The target is an RloB family protein from Thermophilibacter mediterraneus.

Target sequence: MARSSLRRRAARRSPGRVVAFVSEGTVTEPEYVERVRLMRGVPSGALRYVRAGKSNPLGLVRAAVRERCENARAARSGSQPLVDEWWVLFDTEGAVHPQAGIGEAIALARKEGIRVAMSDPCFEYWLLLHYRYTTREYGSAEEVIRDLREFMPSYSRDNKRPVGPGLADRLDAALRNAGRVRDRNRRDGTTSPMTDVDLFVRSALGLPPGD

Starting nanobody, numbered sequentially along the chain: EVQLLESGGGLVQAGDSLRLSCAASGRTIFIDAIGWFRQAPGKEREFVAAIYWYDDSTYYADSVKGRFTISRDNAKNTVYLQMNSLKPEDTAIYYCAAIPYGYGGPLSDEEGYIYWGQGTQVTVSS

Computed backbone of the complex, before any changes:
């Protein structure tokens, strides 16, 4: 008779790995992350969105550092689980040289052990990679959004909800496409377009590193 | 994309100093680190020194530690290699090179450098 001896395992309090993120956008990024979290069955307590009041990359990193300190205190008192990794998501907006504190943000994040998921020109390039592999050079976020509308017709500056057919079902394709773009950029010495949101998503969802 | 241009090479006597410059242009936001390599006649190219583009963290080959100093001036998008107490064995073509954002490996690892300058000759006579 097949034993169900596994029934003997009491419900265990799994501490689970907890990832937190701060993002430049307050709608698109957190709604996207929630959709893929639900699709992959990741518990809501394992992935924490932190709303920052800052709009530039340096301010986002400072907010992440501040929130990590508060989380450490709350975790010692038992009111929150300790967050294992902190991420900041921001766009370059097509910048050529460090502006608006991007260089300072990268330096501070490295010093503090905050992870960065940068997108050039913007987060919507990551969304587009769910539907299409492309290395088209974009001059602006608006050009990316124009291409994205083929798959998300209602997406605009006034409607930043990432609603498109089968978006969460296309995550594996997006992860592969982002890796292909990164490999192409290294091989060819190109810098744009790019996104590291795939690395964040793998961490946030507990997925293995890409090959 | 990213372009690098070295300058400051020349012919000097043993014991002299030289300062090399590496000027970066193009999309420099995507540079993580700048390094210097050198290749003497008949030898393989070797690592000399490197610096992170956005902070002052540096790394040196043992053969130049204490004699060479790497620094940066981000306002000019330029990295400098100050070479003091030069020896005839420092004679080489010096190349600056850049690690792109996101590499994550050691700064002494040549395979991480994908943007390269054309090189500048340094000759140290005895």
């Amino acid at each position: 008779m097949a034993r169900s001896s596994l029934r003997r395992r009491a419900a265990r309090r799994s501490p689970g790995r907890v990832v937190a993120f701060v993002s430049e956008g307050t709608v698109t990024e957190p709604e996207y992350v929630e959709r893929v979290r639900l699709m992959r069955g990741v518990p809501s307590g394992a992935l924490r969105y932190v709303r920052a009041g800052k709009s530039n990359p340096l301010g986002l990193v400072r907010a992440a550092v501040r929130e990590r300190c508060e989380n450490a205190r709350a975790a010692r008192s038992g009111s929150q689980p300790l967050v294992d990794e902190w991420w900041v998501l921001f766009d370059t907006e097509g910048a050529v040289h460090p502006q608006a504190g991007i260089g300072e943000a990268i330096a501070l994040a490295r010093k503090e052990g905050i992870r960065v998921a940068m997108s050039d020109p913007c987060f919507e390039y990551w969304l587009l990679l769910h539907y299409r592999y492309t290395t088209r050079e974009y001059g602006s976020a608006e050009e990316v959004i124009r291409d994205l509308r083929e798959f998300m017709p209602s997406y605009s500056r006034d409607n930043k909800r990432p609603v498109g057919p089968g978006l969460a079902d296309r995550l594996d394709a997006a992860l592969r496409n982002a890796g292909r773009v990164r490999d192409r950029n290294r091989r060819d010495g190109t810098t744009s377009p790019m996104t590291d949101v795939d690395l964040f998503v793998r961490s946030a969802l507990g997925l293995p590193p890409g090959d | 994309e990213v372009q690098l241009l070295e300058s400051g090479g020349g012919l000097v006597q043993a014991g002299d100093s030289l300062r090399l410059s590496c000027a970066a242009s193009g999309r420099t936001i995507f540079i993580d680190a700048i390094g210097w390599f050198r290749q003497a006649p008949g030898k393989e190219r070797e690592f000399v020194a490197a610096i992170y583009w956005y902070d002052d963290s540096t790394y040196y080959a043992d053969s130049v530690k204490g004699r060479f100093t790497i620094s940066r001036d981000n306002a000019k998008n330029t990295v400098y290699l100050q070479m003091n107490s030069l020896k005839p064995e420092d004679t080489a073509i010096y190349y600056c090179a850049a690690i792109p954002y996101g590499y994550g490996g050691p700064l002494s690892d040549e395979e991480g450098y994908i943007y390269w300058g054309q090189g500048t000759q340094v000759t140290v006579s005895s």

All structures and binding outcomes here are computed predictions, not measurements.

## Round 1

Problem: How does the starting nanobody respond to Y54D + Y103W, in CDR2 and CDR3?

Solution: Predicted binding is reduced. Y54 lies against target P98, G103, I106 and A107, whereas aspartate keeps only G103, and a short, charged group probably suits this nonpolar patch poorly. W103 packs more closely on target R186, but CDR1 loses hydrogen bonds to the target's backbone. The starting design remains the current lead.

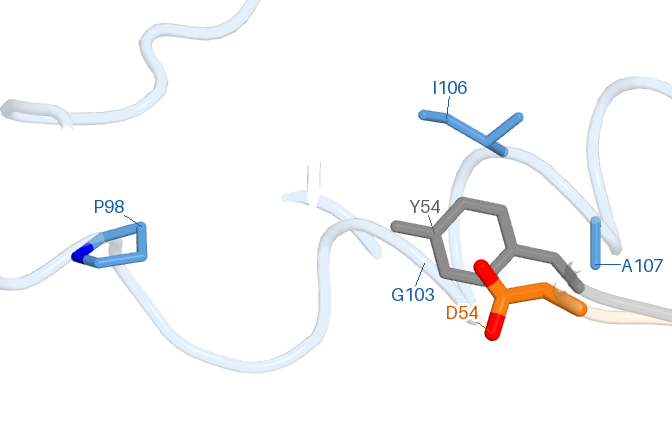
Y54D beside target P98, G103, I106 and A107, with the old side chain gray, the new one orange and target residues blue. Here and below, any dashes link polar atoms that lie close in one sampled model; the description keeps to bonds found in a majority of the models.

## Round 2

Problem: What happens with T28K + D32P in CDR1, together with E111Y in CDR3?

Solution: Computed binding goes down sharply, and the complex cannot be modelled reliably. In the lead, T28 hydrogen-bonds to target V96 and H97, D32 forms a salt bridge with target R110, and E111 grazes target R186. Proline removes the charge at 32 and restricts the backbone, either of which could hurt.

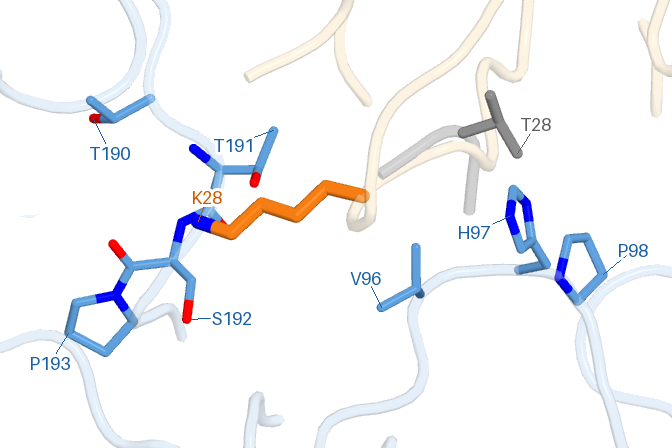
T28K laid onto the earlier pose, near target V96, H97 and P98.

## Round 3

Problem: Where does Y52Q + Y54L + G112E, spanning CDR2 and CDR3, rank?

Solution: Predicted binding is essentially unchanged, so the lead stays. E112 gains a salt bridge with target R186, but Q52 loses tyrosine's packing on target R110, and L54 covers only target A107 and R110. CDR1 also loses hydrogen bonds. The gains and losses may cancel.

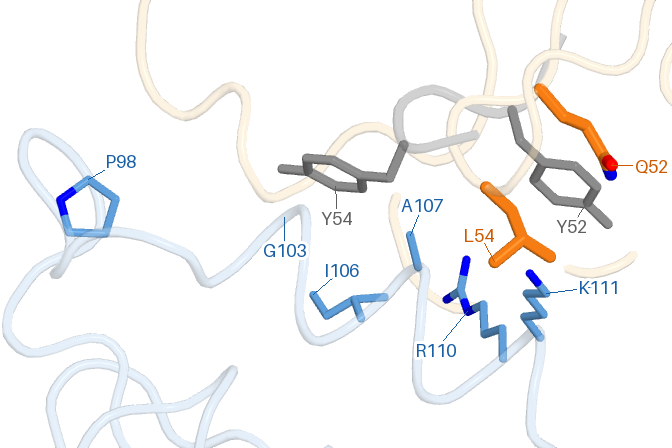
Y54L and Y52Q near target G103, I106, A107 and R110.

## Round 4

Problem: What does Y52Q + Y101G, in CDR2 and CDR3, do?

Solution: The pair is expected to reduce affinity greatly, and no dependable pose emerges. Y101 rests on hydrophobic target residues I106, M118 and M194, which glycine has no side chain to cover. Since Y52Q was tolerated in the previous combination, Y101G is the likelier cause.

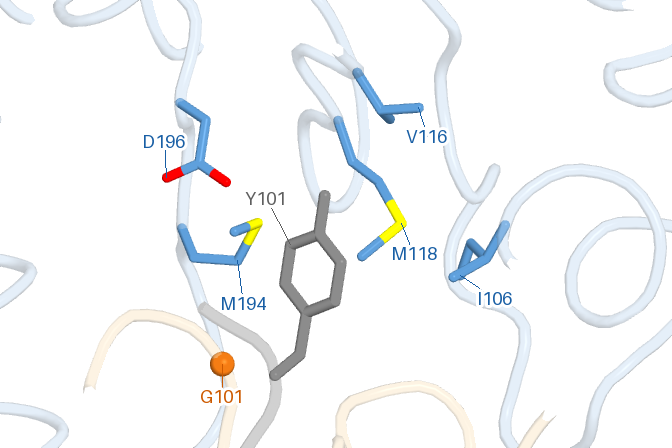
Y101G laid onto the earlier pose, facing target I106, M118 and M194.

## Round 5

Problem: How does Y101W + I114V, both in CDR3, compare?

Solution: Predicted binding is greatly improved, and this becomes the current lead. W101 keeps target I106 and M118, trades M194 for V116, and hydrogen-bonds to target D196. Tryptophan offers a broad nonpolar face plus a ring NH, a plausible match for a hydrophobic site bordered by an acid. V114 touches target R186 more lightly than isoleucine did, so the contacts point to W101, although the replacements are not tested separately.

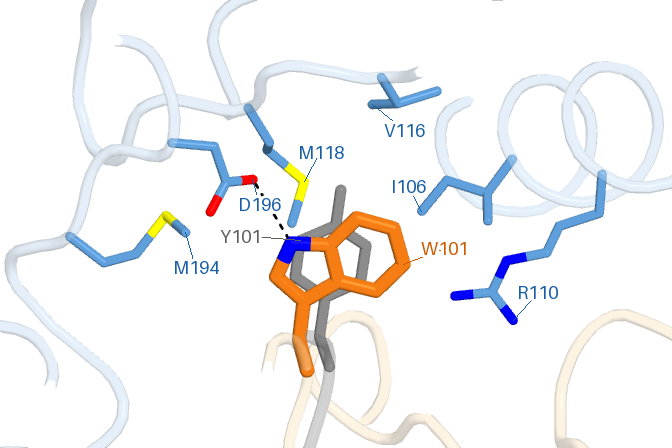
Y101W among target I106, V116, M118, M194 and D196.

## Round 6

Problem: What follows from placing threonine in CDR1 and CDR2, with D32T + Y54T?

Solution: The variant ranks far lower than the lead. Neutral T32 loses the salt bridge to target R110, and T54 only brushes target G103, I106 and A107, where tyrosine packed on G103 and I106. Both changes probably loosen the hold on this helix.

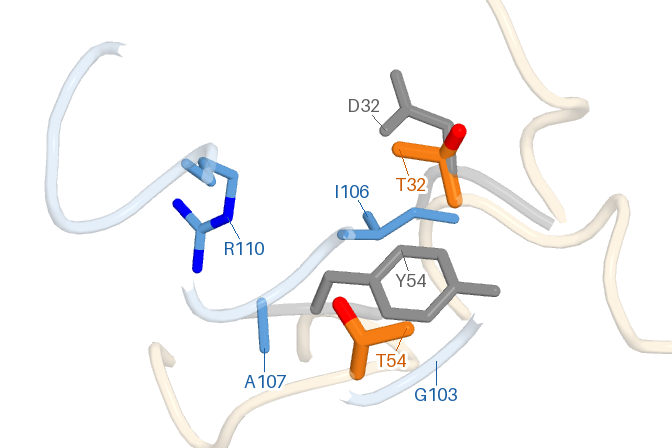
Y54T and D32T beside target G103, I106, A107 and R110.

## Round 7

Problem: How does CDR1 take I29F + F30N + D32S?

Solution: Computed binding goes down steeply, leaving the pose uncertain. In the lead, I29 sits on target T92 and I102, F30 on target M118, D120, T191 and M194, and D32 pairs with target R110. Small, polar asparagine seems a poor substitute for a ring lying against methionines, but the other replacements may share the blame.

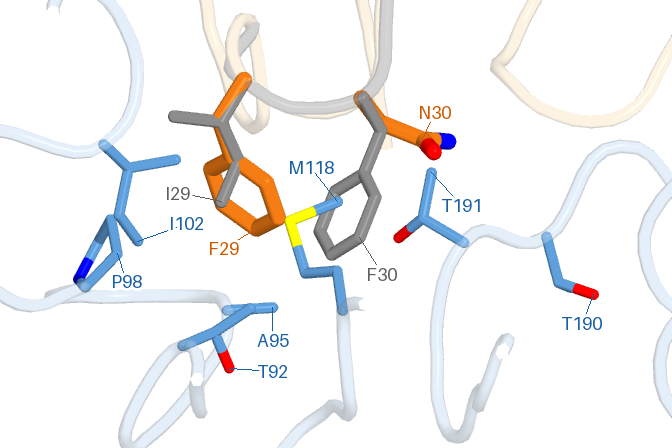
I29F and F30N laid onto the earlier pose, near target T92, I102, M118 and T191.

## Round 8

Problem: And if CDR1 receives I29G + D32Y?

Solution: Predicted binding is severely reduced, with no trustworthy placement of the nanobody. Glycine removes the side chain that meets target T92 and I102, and tyrosine cannot supply a negative charge for target R110. Even with F30 intact, the loop appears to need one or both of these interactions.

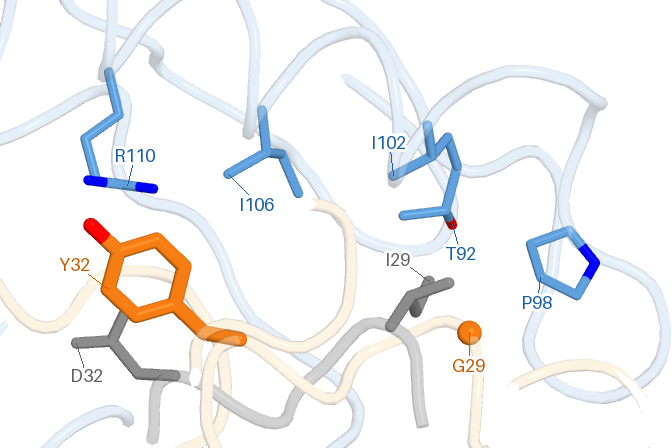
I29G and D32Y near target T92, I102 and R110.

## Round 9

Problem: What is the effect of G102W + V114L in CDR3?

Solution: It ranks much lower. Yet W102 packs on target R182, N185 and R186, where glycine made no lasting contact, and L114 sits closer to target R186 and G189 than valine. The contacts do not explain the loss; the loop may need glycine's flexibility.

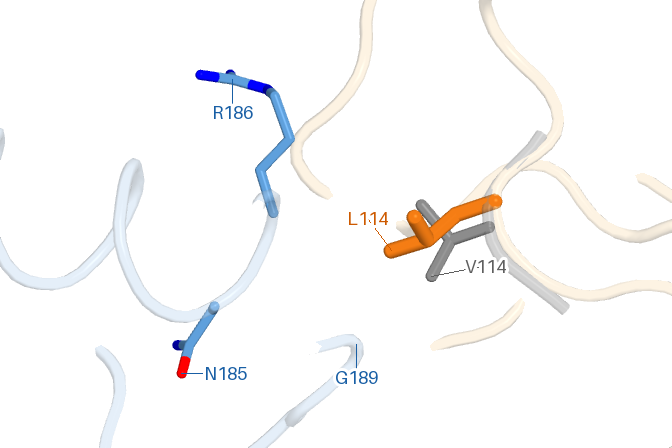
V114L beside target N185, R186 and G189.

## Round 10

Problem: How does I29T + W101Y, in CDR1 and CDR3, fare?

Solution: Computed binding goes down a long way. Y101 retains target I106 and M118 but loses V116 and the hydrogen bond to D196, while T29 leaves target T92 and I102 for P98. The pose shifts, and F30 comes away from target D120, T191 and M194. New hydrogen bonds from Y103 to the target's backbone apparently cannot compensate.

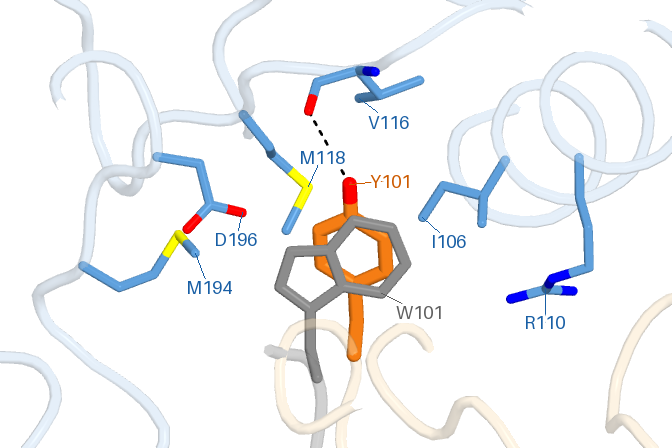
W101Y facing target I106, V116, M118 and D196.

## Round 11

Problem: What comes of one replacement in each CDR, R27W + Y54M + W101M?

Solution: A large reduction in affinity is expected, and the binding geometry is unresolved. In the lead, R27 lies on target T191, Y54 on target G103 and I106, and W101 in the site around target M118. Methionine is hydrophobic but has neither a flat ring nor an NH for target D196, so nonpolar character alone may be insufficient.

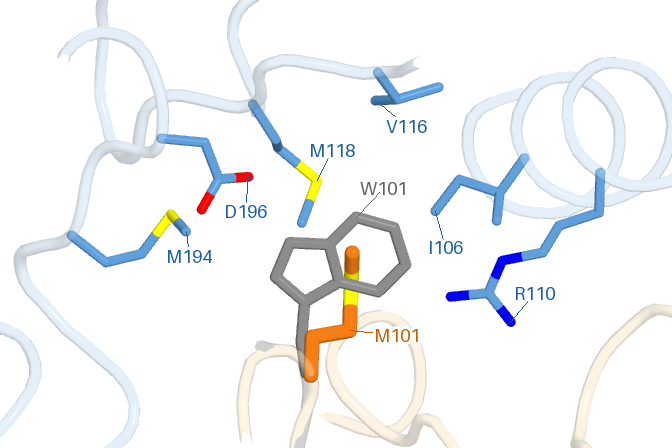
W101M laid onto the earlier pose, near target I106, V116, M118 and D196.

## Round 12

Problem: Where does Y52F + Y54W in CDR2, with framework-adjacent Y115V in CDR3, leave the design?

Solution: It ranks far lower. W54 keeps target G103 and I106, while F52 packs on target R110 and D55 forms a salt bridge with it. The visible loss is at 115, where valine gives up tyrosine's packing and hydrogen bond with target G189. That may matter, though the bulk of W54 could too.

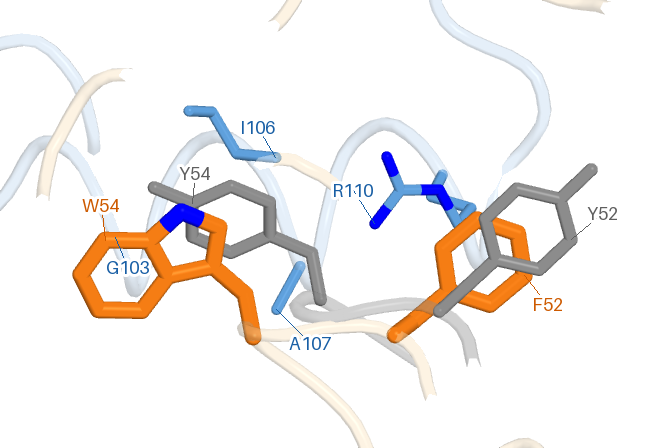
Y54W and Y52F along target G103, I106, A107 and R110.

## Round 13

Problem: How does D32N + Y54L + Y103L, spread across the CDRs, perform?

Solution: Predicted binding is strongly reduced, and no credible complex is obtained. Asparagine resembles D32 in shape but lacks its charge, suggesting that the salt bridge to target R110 matters. However, the ring on target G103 and I106 also goes, as does the tyrosine grazing target R186.

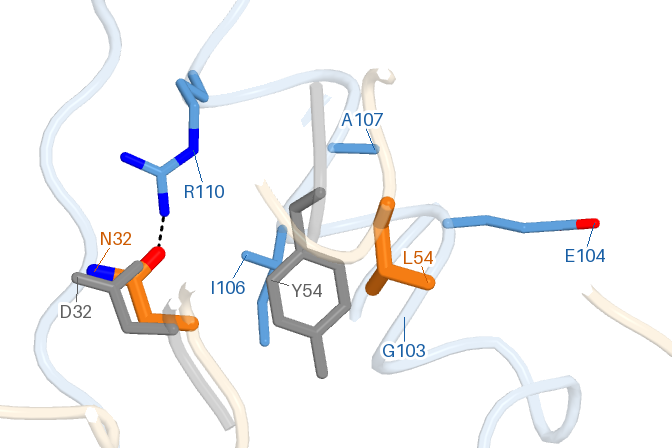
Y54L and D32N near target G103, I106 and R110.

## Round 14

Problem: What does W101V + V114Y do within CDR3?

Solution: Computed binding goes down heavily. V101 still meets target I106 and M118 but reaches neither V116 nor D196. Y114 packs on target R186, while neighboring Y115 loses its hydrogen bond to target G189. The larger residue at 114 does not appear to make up for the smaller one at 101.

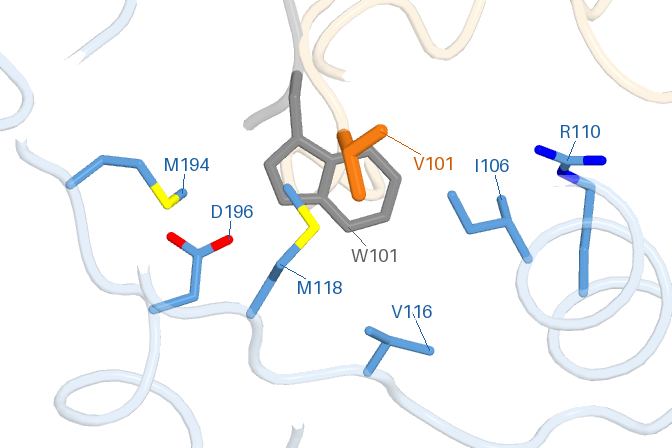
W101V facing target I106, V116, M118 and D196.

## Round 15

Problem: What results from Y54F in CDR2 with Y103E + G104E in CDR3?

Solution: The combination is expected to enhance affinity and becomes the current lead. F54 keeps target G103 and I106 without a hydroxyl. E103 turns a glancing contact with target R186 into packing and a salt bridge, and E104 comes near target R7 and R9. The pose shifts, and D55 pairs with target R110. Matching acids to arginines plausibly helps, though no single replacement can be credited.

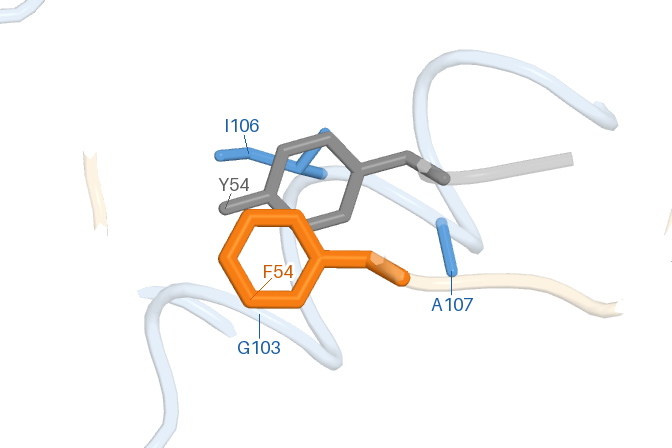
Y54F against target G103, I106 and A107.

## Round 16

Problem: How does I29L + F54I + G102S, one in each CDR, compare?

Solution: Predicted binding is drastically reduced, and the pose is in doubt. In the lead, I29 packs on target T92 and P98, F54 on target G103 and I106, and G102 skims target R8. The first two positions stay hydrophobic, so side-chain shape or the loss of glycine may be responsible.

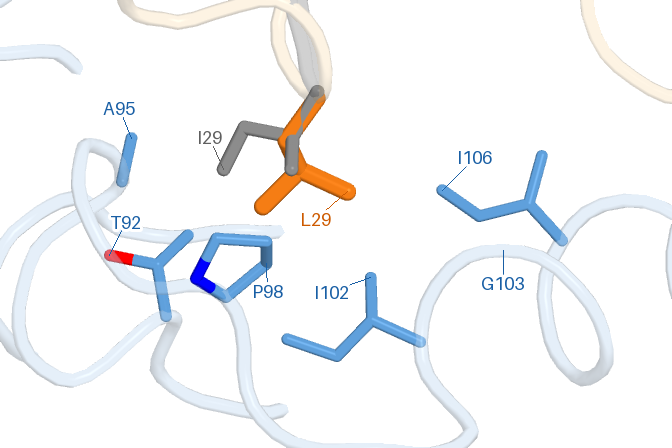
I29L near target T92, P98 and I102.

## Round 17

Problem: What happens with F54S in CDR2 and W101Y + P106D in CDR3?

Solution: Computed binding goes down. S54 hydrogen-bonds to the backbone of target G103 but loses I106. Y101 picks up target M194 while giving up R8, V116 and D196, which again suggests tryptophan fits better. Binder position 106 has no stable contact either way.

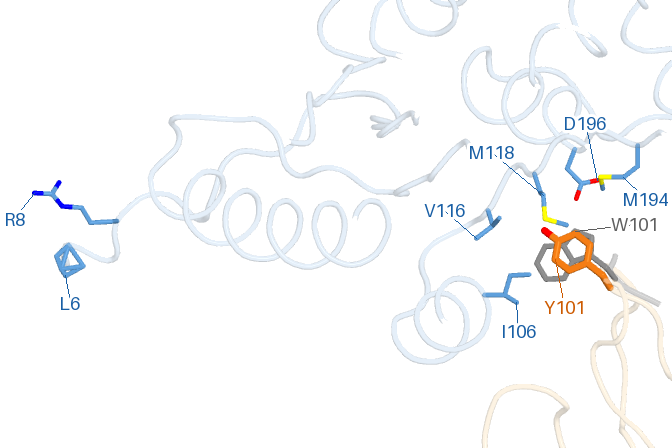
W101Y among target R8, I106, V116, M118, M194 and D196.

## Round 18

Problem: What is the effect of S57Y + G105L, in CDR2 and CDR3?

Solution: The variant ranks lower, and the lead stays. Y57 adds only a faint contact with target M1, Y52 picks up target R3, and L105 loses glycine's light touch on target R7. These peripheral changes do not clearly explain the result.

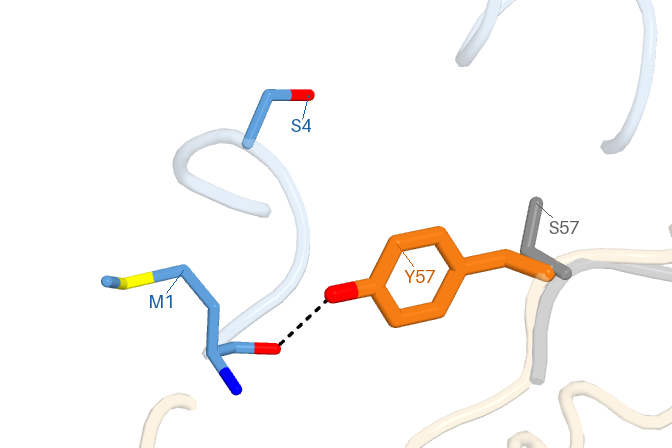
S57Y near target M1 and S4.

## What the target wants

The best design comes from round 15 and carries Y54F + Y101W + Y103E + G104E + I114V. It ranks far higher than the start in predicted binding, with moderate confidence in the modelled interface.

Final sequence: EVQLLESGGGLVQAGDSLRLSCAASGRTIFIDAIGWFRQAPGKEREFVAAIYWFDDSTYYADSVKGRFTISRDNAKNTVYLQMNSLKPEDTAIYYCAAIPWGEEGPLSDEEGYVYWGQGTQVTVSS

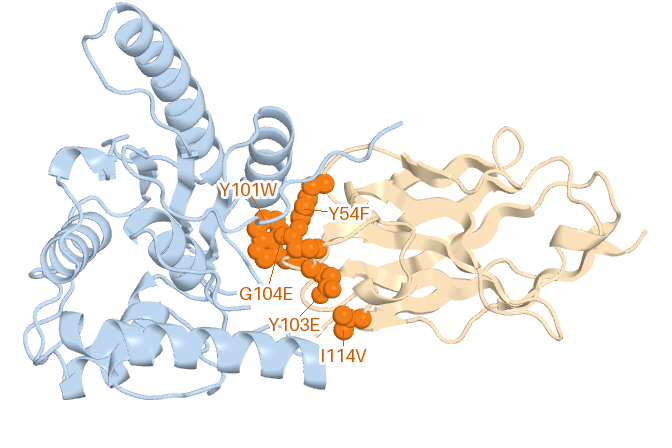
The final complex, target pale blue and binder pale orange, with side chains changed from the start as orange spheres.

The predictions favor an aromatic core: binder W101 on target I106, V116 and M118, hydrogen-bonding to D196, and F30 on target M118 and M194. Nearby, they favor I29 against target T92 and P98, phenylalanine or tyrosine at 54 against target G103 and I106, and Y115 at target G189. Around this core they favor acids facing arginines, with binder D32 and D55 at target R110 and E103 at target R186.

They disfavor shrinking 101, placing small polar residues at 54, neutralizing D32, and replacing I29 or G102. Extra bulk does not pay merely by adding contacts. Because every round combines replacements, these preferences are inferences from recurring patterns.